The target is a DsrE family protein, with this sequence: MSSKVVIIISTGEKEKALTGMMYAANALKNKWLDDVKVVFFGPSEKLISQDQELQELSSKILKYQTPVACKFISDNEEISNDLEKLGYRIDYVGALISDFIKEGYIPIVF

The starting design is a 94-residue minibinder: NPNDKQLAAKIKEAAEEEDGQKEVIRLSNLLLETTDESEISIESAEEILASIKKVIDRIKKEHPGDKKYRADLDELKRVYYTIKEIKEEAEANQ

A model of the two together, with the target as the first chain:
Amino acid sequence: MSSKVVIIISTGEKEKALTGMMYAANALKNKWLDDVKVVFFGPSEKLISQDQELQELSSKILKYQTPVACKFISDNEEISNDLEKLGYRIDYVGALISDFIKEGYIPIVF
Amino acid sequence: NPNDKQLAAKIKEAAEEEDGQKEVIRLSNLLLETTDESEISIESAEEILASIKKVIDRIKKEHPGDKKYRADLDELKRVYYTIKEIKEEAEANQ
């Protein structure tokens, strides 16, 4: 049975976002799981666009996997360009997350 | 280290080609496979990062949202952020 997760960073709380991103970075680096996807969906999108420590951590994730941020939220907050400059893919994530679940990814929400 | 300067120049040259992203990826991985990270100079890292960014920006501008280029963009980002970390570590040790 394959071990696949989709880590959804939704929180506006920096410490929770940091925890979820640290788990994702370490799981990717150490190959703890067969696959790790990272999705930013919620207040976390504005948080990562503004917080330098979280941006540094996202660089560690980007060595292995391109995170996706929700297009609807990032457009409404006018941060889509900022997130793309950080290396993120901007896309509609509702269908994306649902497809991951149908493919057997376990959702973990921070 | 003369290897990092030679590969940086080749990567820059490949980045000028219309469809050079795969060669840029190949040469960047070759650098990372054949050169200790501590031996990659800040100057070479900066030149390589600029070359990779040029390719990423060109693909995004000319092929926005095109799924055909998604794998190439993902690989370009992987090598970009790996080399960026190497540069940052070298800068911290100055």

The site spans two helical stretches of the target, one carrying E56, S59, K60, L62, K63 and Y64, the other E84, K85 and L86. Loop residues Q65, T66 and G87 and strand residue R89 complete it. The binder meets this surface mainly with its fourth helix.

All structures and outcomes here are computed predictions, and none has been confirmed by experiment. Each mutant is made from and compared with the current lead, initially the starting design, and changed positions always belong to the binder.

How does D to L at position 74, which removes a hydrogen bond to target T66, affect the bound state? It is predicted to be strongly destabilised, and no reliable pose emerges. Leucine cannot hydrogen bond through its side chain and probably suits this polar spot poorly.

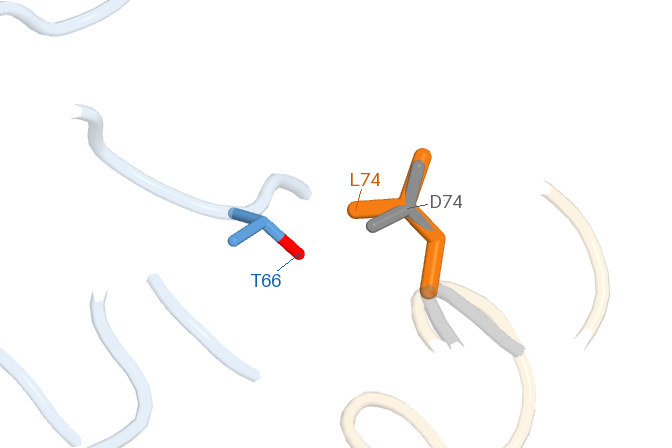
D to L at position 74 is overlaid on the earlier pose near target T66, with the old side chain gray, the new one orange and target residues blue. These views use one predicted model apiece and draw its polar contacts as dashes; the text counts only contacts that most of the models share.

Binder R70 lies against the like-charged target R89, binder E85 forms salt bridges with target K60 and K63, and binder E88 has no lasting contact. Would binding suffer with R to M at position 70, E to D at 85 and E to L at 88? No, it is expected to hold steady, and the lead stays. M70 rests on target R89, D85 keeps the salt bridges, L88 stays free, and binder D74 now pairs with target R89. A shorter acid seems acceptable at 85.

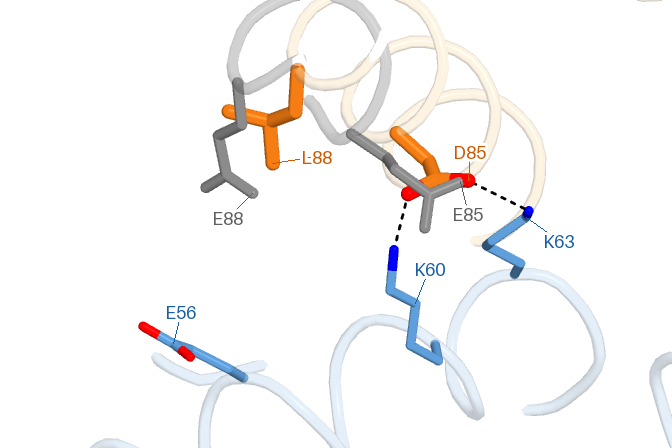
E to D at position 85 and E to L at 88, with target E56, K60 and K63.

Does E to W at position 85, replacing the acid paired with target K60 and K63, help or hurt? It hurts badly in the prediction, leaving the binder without a dependable placement. A bulky, neutral ring presumably cannot replace a negative charge beside these lysines.

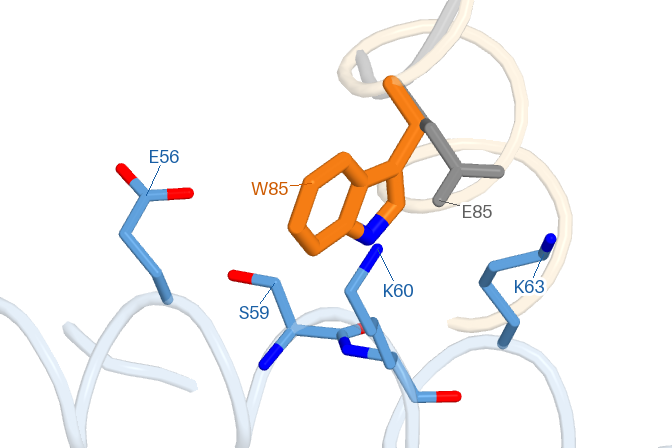
E to W at position 85, overlaid on the earlier pose near target E56, S59, K60 and K63.

Binder Y81 nestles against target S59, L62 and K63 and hydrogen bonds to the backbone of target L86. Is Y to P at position 81 likely to be harmful, together with R to W at 70, beside target R89, and E to Q at 85, beside the target lysines? Yes, it is predicted to be harmful, and the pose is uncertain. Proline removes the ring and may distort the helix, while glutamine removes a charge, but the effects cannot be separated.

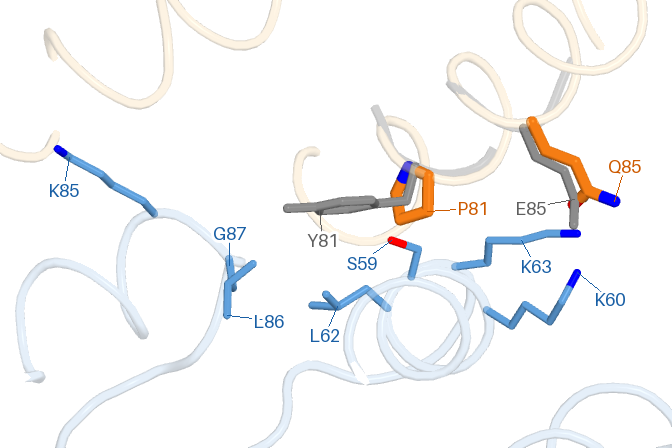
Y to P at position 81 and E to Q at 85, overlaid on the earlier pose near target K60, L62, K63 and L86.

Binder R78 leans on target K63 and Y64. Does a mutant gain binding with R to K at position 78, E to F at the salt-bridging 85 and E to S at the unengaged 88? No, it loses much of its predicted binding and has no trustworthy pose. Another aromatic replacing the acid at 85 is a plausible cause, though the other changes may contribute.

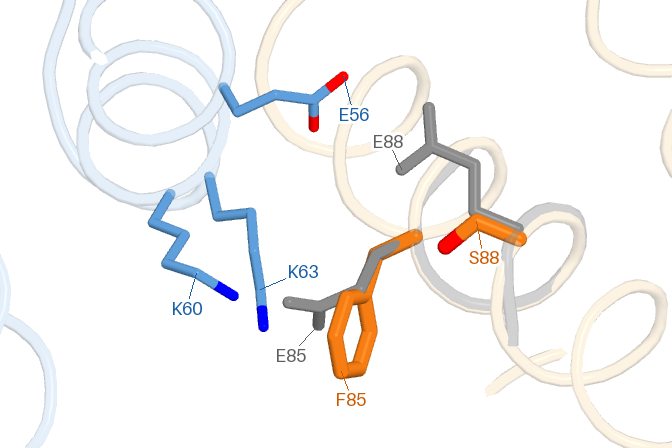
E to F at position 85 and E to S at 88, overlaid on the earlier pose near target E56, K60 and K63.

Is D to H at position 74, the hydrogen bond partner of target T66, worth synthesizing for tighter binding? No, it is predicted to bind far worse, with no settled pose. Histidine can hydrogen bond, so polarity alone seems insufficient here; charge or shape may matter too.

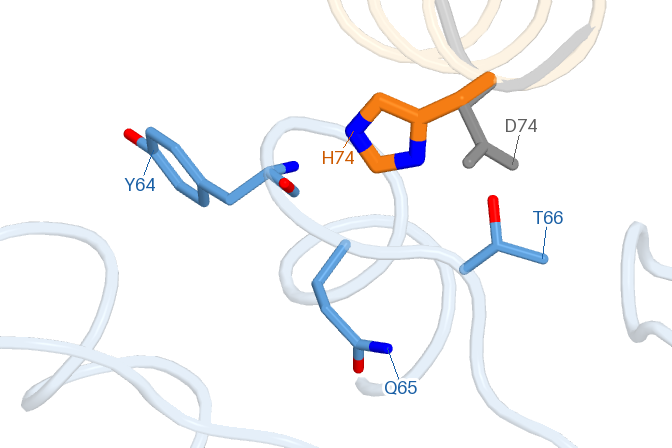
D to H at position 74, overlaid on the earlier pose near target Y64, Q65 and T66.

What does R to V at position 78, where arginine rests on target K63 and Y64, do to the bound state? The modelled complex is greatly destabilised, and its arrangement is unclear. Short, branched valine probably lacks arginine's reach, and it is also less suited to a helix.

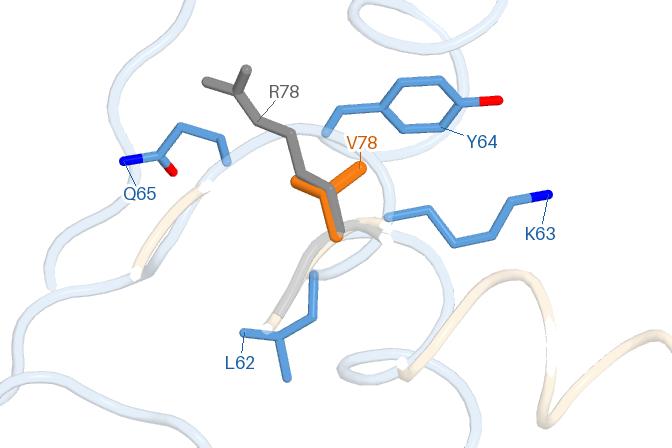
R to V at position 78, overlaid on the earlier pose near target L62, K63, Y64 and Q65.

Binder K77 touches target G87 and hydrogen bonds to its backbone. Would binding suffer with K to Y at position 77? Yes, predicted binding suffers severely. No convincing pose remains to show whether the lost bond or the fit of tyrosine is responsible.

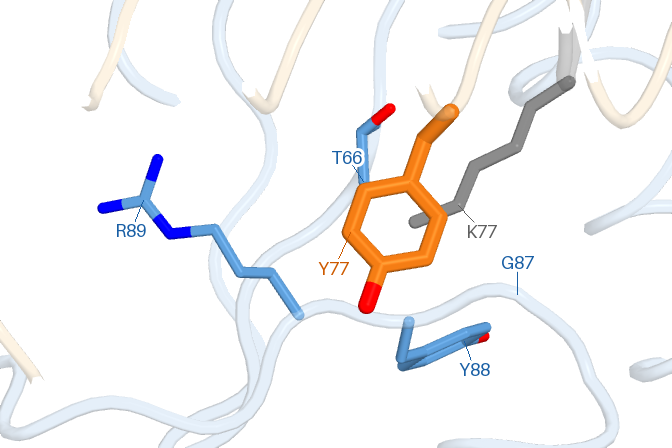
K to Y at position 77, with target T66, G87, Y88 and R89.

The binder's own K60, on its third helix, hydrogen bonds to the backbone of target E84. Does K to Q at position 60 help or hurt? It helps predicted binding, and this mutant becomes the current lead. Q60 makes no consistent contact with the target, so the contacts do not explain the gain.

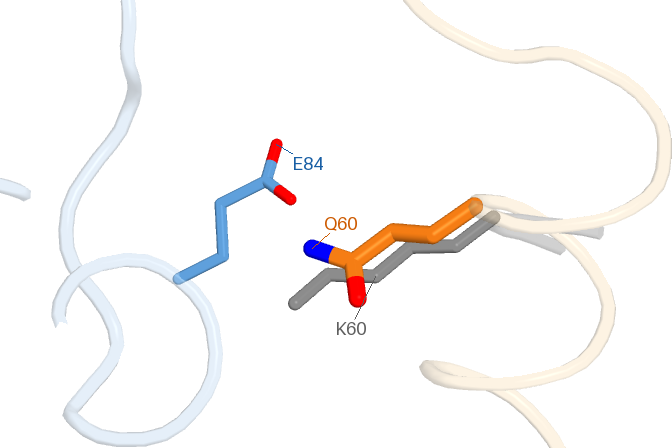
K to Q at position 60, with target E84.

Binder Y81 bridges the two target helices, binder K84 grazes target S59, and binder E85 pairs with target K60 and K63. Is harm likely from Y to L at position 81, K to R at 84 and E to R at 85? Yes, weaker binding is expected. L81 touches only target L62, R84 has no stable partner, and R85 presses against the like-charged target K60. Other contacts shift: binder D74 loses its bond to target T66, while binder E37 pairs with target K63. The missing ring and reversed charge are both plausible causes.

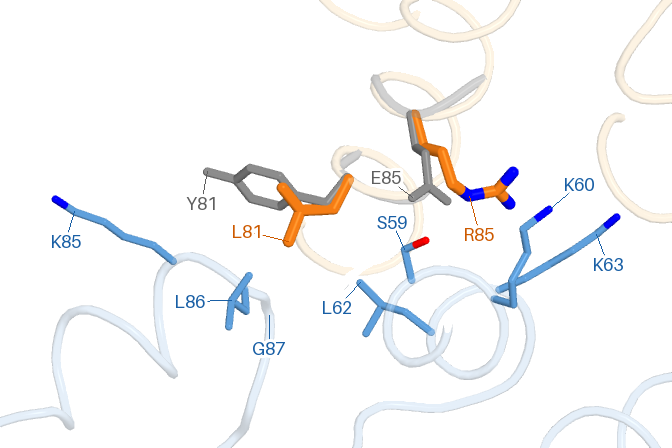
Y to L at position 81 and E to R at 85, with the old binder overlaid on the new pose near target K60, L62, K63 and L86.

Binder D74 bonds to target T66, binder K77 to target G87, and binder E85 to the target lysines. Should D to E at position 74, K to F at 77 and E to D at 85 count as a gain of binding? Yes, a gain is predicted, and all three changes enter the current lead. E74 lies against target T66, F77 covers target K85, L86 and G87, and D85 retains the salt bridges. Binder K84 and E88 now pair with target E56 and K60 respectively, and binder Q60 bonds to the backbone of target E84. The ring's broader packing may help, but no change is isolated. Tyrosine's earlier result at 77 could reflect its hydroxyl or its different neighbours.

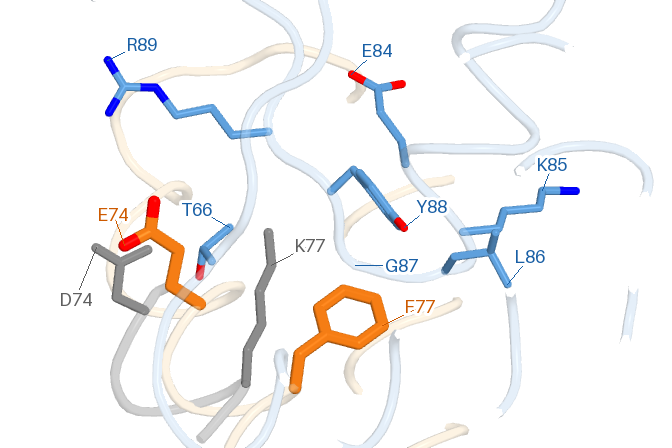
K to F at position 77 and D to E at 74, with target residues including T66, K85, L86 and G87.

Binder Y81 still bonds to target L86, binder T82 brushes target K63, and binder E88 pairs with target K60 close to target E56. Is a mutant with Y to F at position 81, T to Y at 82 and E to R at 88 worth making? No, its computed binding is far worse, and it cannot be placed reliably. The lost hydroxyl, added bulk and reversed charge could each contribute.

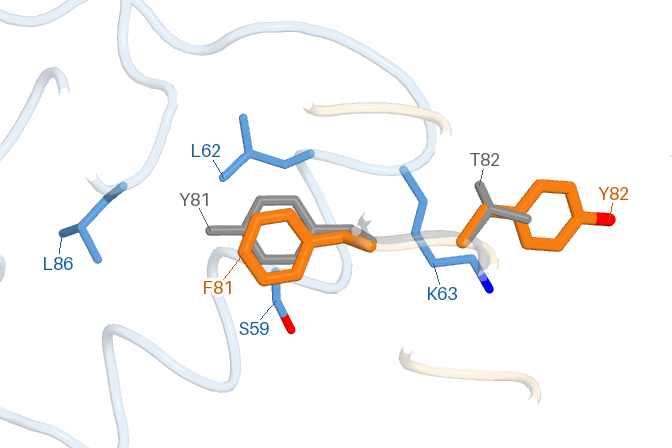
Y to F at position 81 and T to Y at 82, overlaid on the earlier pose near target S59, L62, K63 and L86.

How does the bound state respond to R to D at position 70, where arginine sits against target R89? Its predicted stability is about the same, so the lead is kept. D70 only skims target R89, while binder K67 gains a salt bridge with target D91. Relief from repulsion may be offset by lost packing.

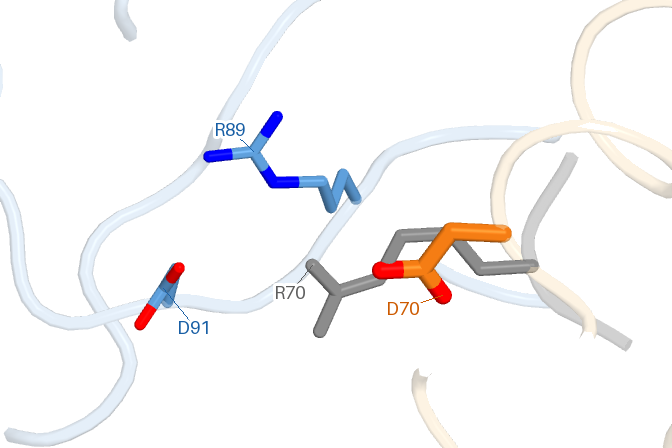
R to D at position 70, with target R89 and D91.

Would binding suffer from Y to R at position 81, where tyrosine contacts target S59, L62 and L86? Yes, it is predicted to suffer greatly. The binder adopts a different pose, with R81 touching target L62 and hydrogen bonding to its backbone and to target T66. This suggests that tyrosine helps set the binder's position in a way that flexible arginine does not.

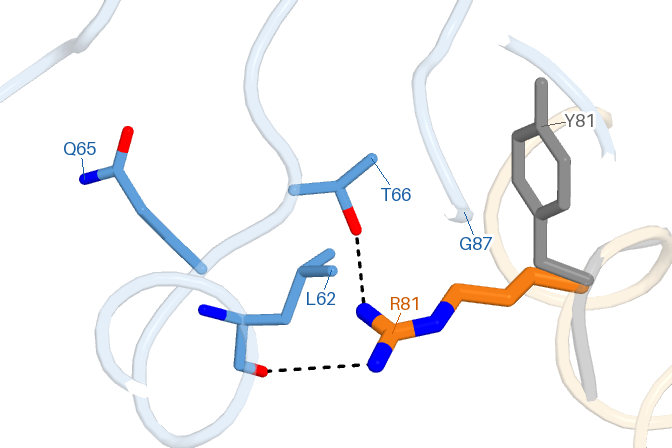
Y to R at position 81, with the old binder overlaid on the new pose near target L62, Q65, T66 and G87.

Binder K10 and K12, on the first helix, and E62, on the third, have no regular target contact. Do K to L at position 10, K to R at 12 and E to N at 62 help or hurt? Together they hurt predicted binding. The new residues do not engage the target either, so the contacts offer no explanation.

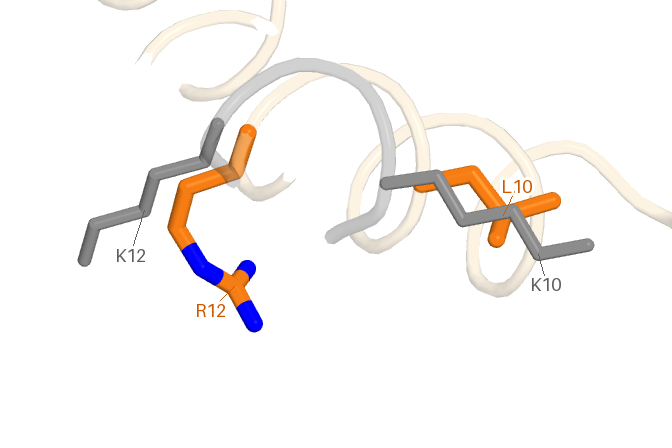
K to L at position 10 and K to R at 12, with no target residue near enough to draw.

Is E to N at position 74, where glutamate rests on target T66, likely to do harm? Yes, modelled binding weakens, even though N74 keeps that contact and adds a hydrogen bond to the same threonine. The negative charge may matter more than the bond, perhaps because target R89 is nearby.

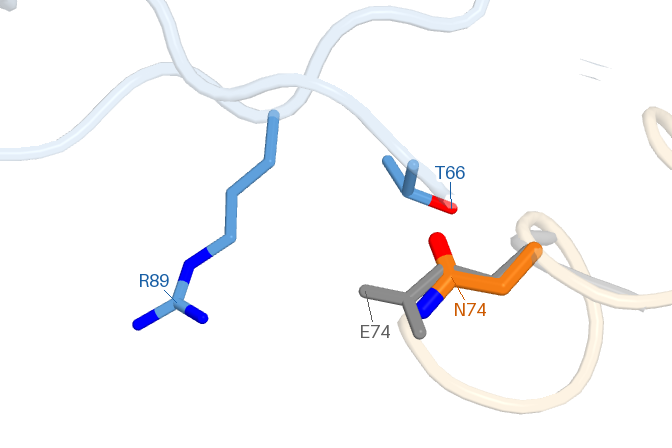
E to N at position 74, with target T66 and R89.

Binder S44 and A50, on the third helix, lack lasting target contacts, while binder R70 still abuts target R89. Is binding gained with S to A at position 44, A to E at 50 and R to Q at 70? Yes, predicted binding improves, and this mutant becomes the current lead. A44 and E50 remain unengaged, and Q70 lies against target R89 without a like charge. That may help, although neutral methionine brought no gain in another combination, and the third-helix changes could also matter.

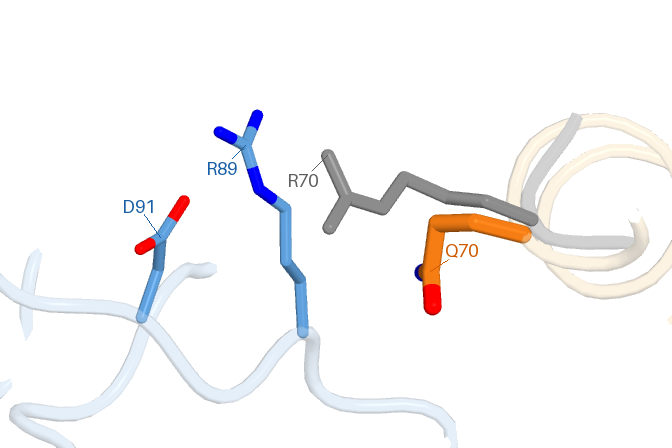
R to Q at position 70, with target R89 and D91.

Binder E74 touches target T66, binder Y81 spans the target helices, and binder K84 pairs with target E56. Do E to Q at position 74, Y to V at 81 and K to R at 84 merit synthesis? No, far weaker binding is expected, and no credible pose appears. Losing the tyrosine and the acid fits earlier setbacks, though their shares are unknown.

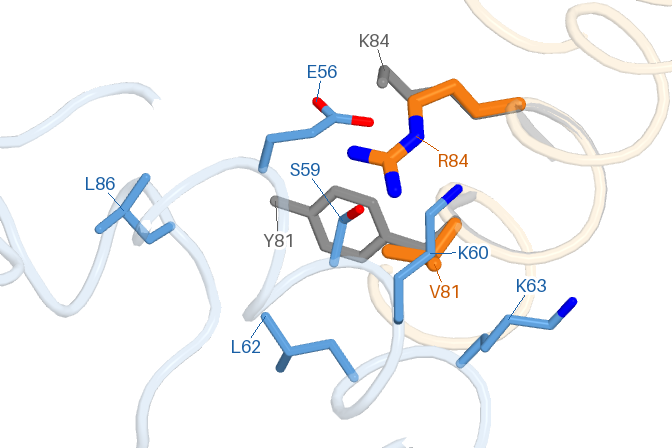
Y to V at position 81 and K to R at 84, overlaid on the earlier pose near target E56, S59, L62, K63 and L86.

Binder I48 has no persistent target contact, while binder Q70 and E74 meet target R89 and T66. What happens to the bound state with I to M at position 48, Q to N at 70 and E to G at 74? It is predicted to be destabilised. M48 stays off the target and N70 still meets target R89, but G74 scarcely reaches target T66. Binder Y81 loses target K63 and binder E88 loses its salt bridge with target K60, although binder K67 pairs with target D91. Glycine may contribute by removing the acid and loosening the helix.

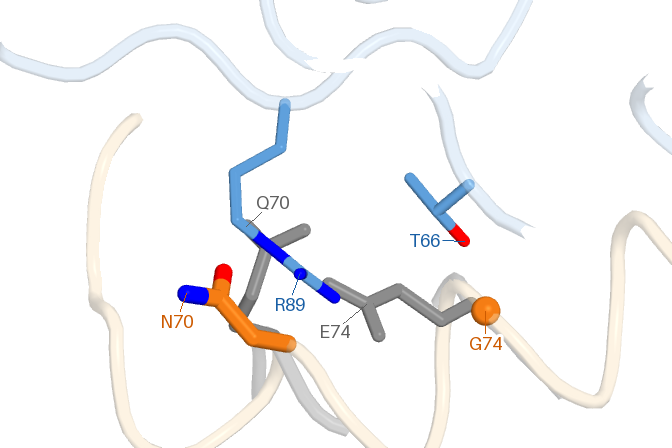
E to G at position 74 and Q to N at 70, with target T66 and R89.

The best design overall is the current lead: NPNDKQLAAKIKEAAEEEDGQKEVIRLSNLLLETTDESEISIEAAEEILESIKKVIDRIQKEHPGDKKYQADLEELFRVYYTIKDIKEEAEANQ

It carries S to A at position 44, A to E at 50, K to Q at 60, R to Q at 70, D to E at 74, K to F at 77 and E to D at 85. It is predicted to bind far better than the starting design, and its interface is modelled with confidence.

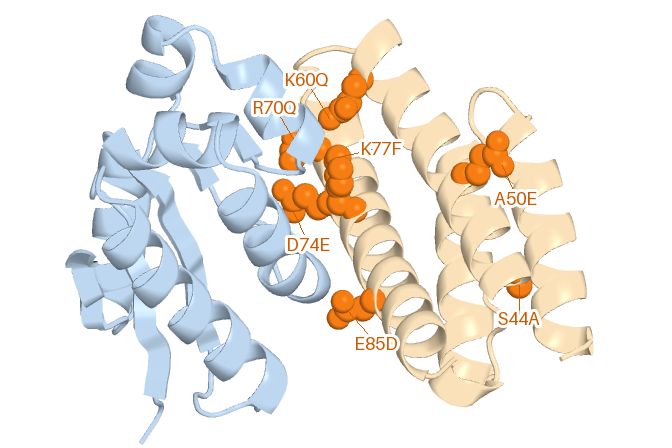
The whole final complex, with the target pale blue, the binder pale orange and side chains that differ from the start as orange spheres.

For this target, the predictions favor a binder helix with an aromatic centre flanked by acids. They favor tyrosine at 81, lying on target S59, L62 and K63 and bonding to the backbone of target L86, with arginine at 78 reaching target K63. Position 85 suits aspartate or glutamate facing target K60 and K63, and position 74 suits an acid beside target T66. Phenylalanine at 77, glutamine at 70 and the salt bridges from binder K84 and E88 belong to the favored interface, though their support comes only from combined changes. Glutamine is preferred to lysine at 60 for unclear reasons. The predictions argue against replacing binder Y81, removing the acid at 74 or 85, putting valine at 78 or introducing tyrosine alone at 77, and against assuming that changes away from the interface are harmless.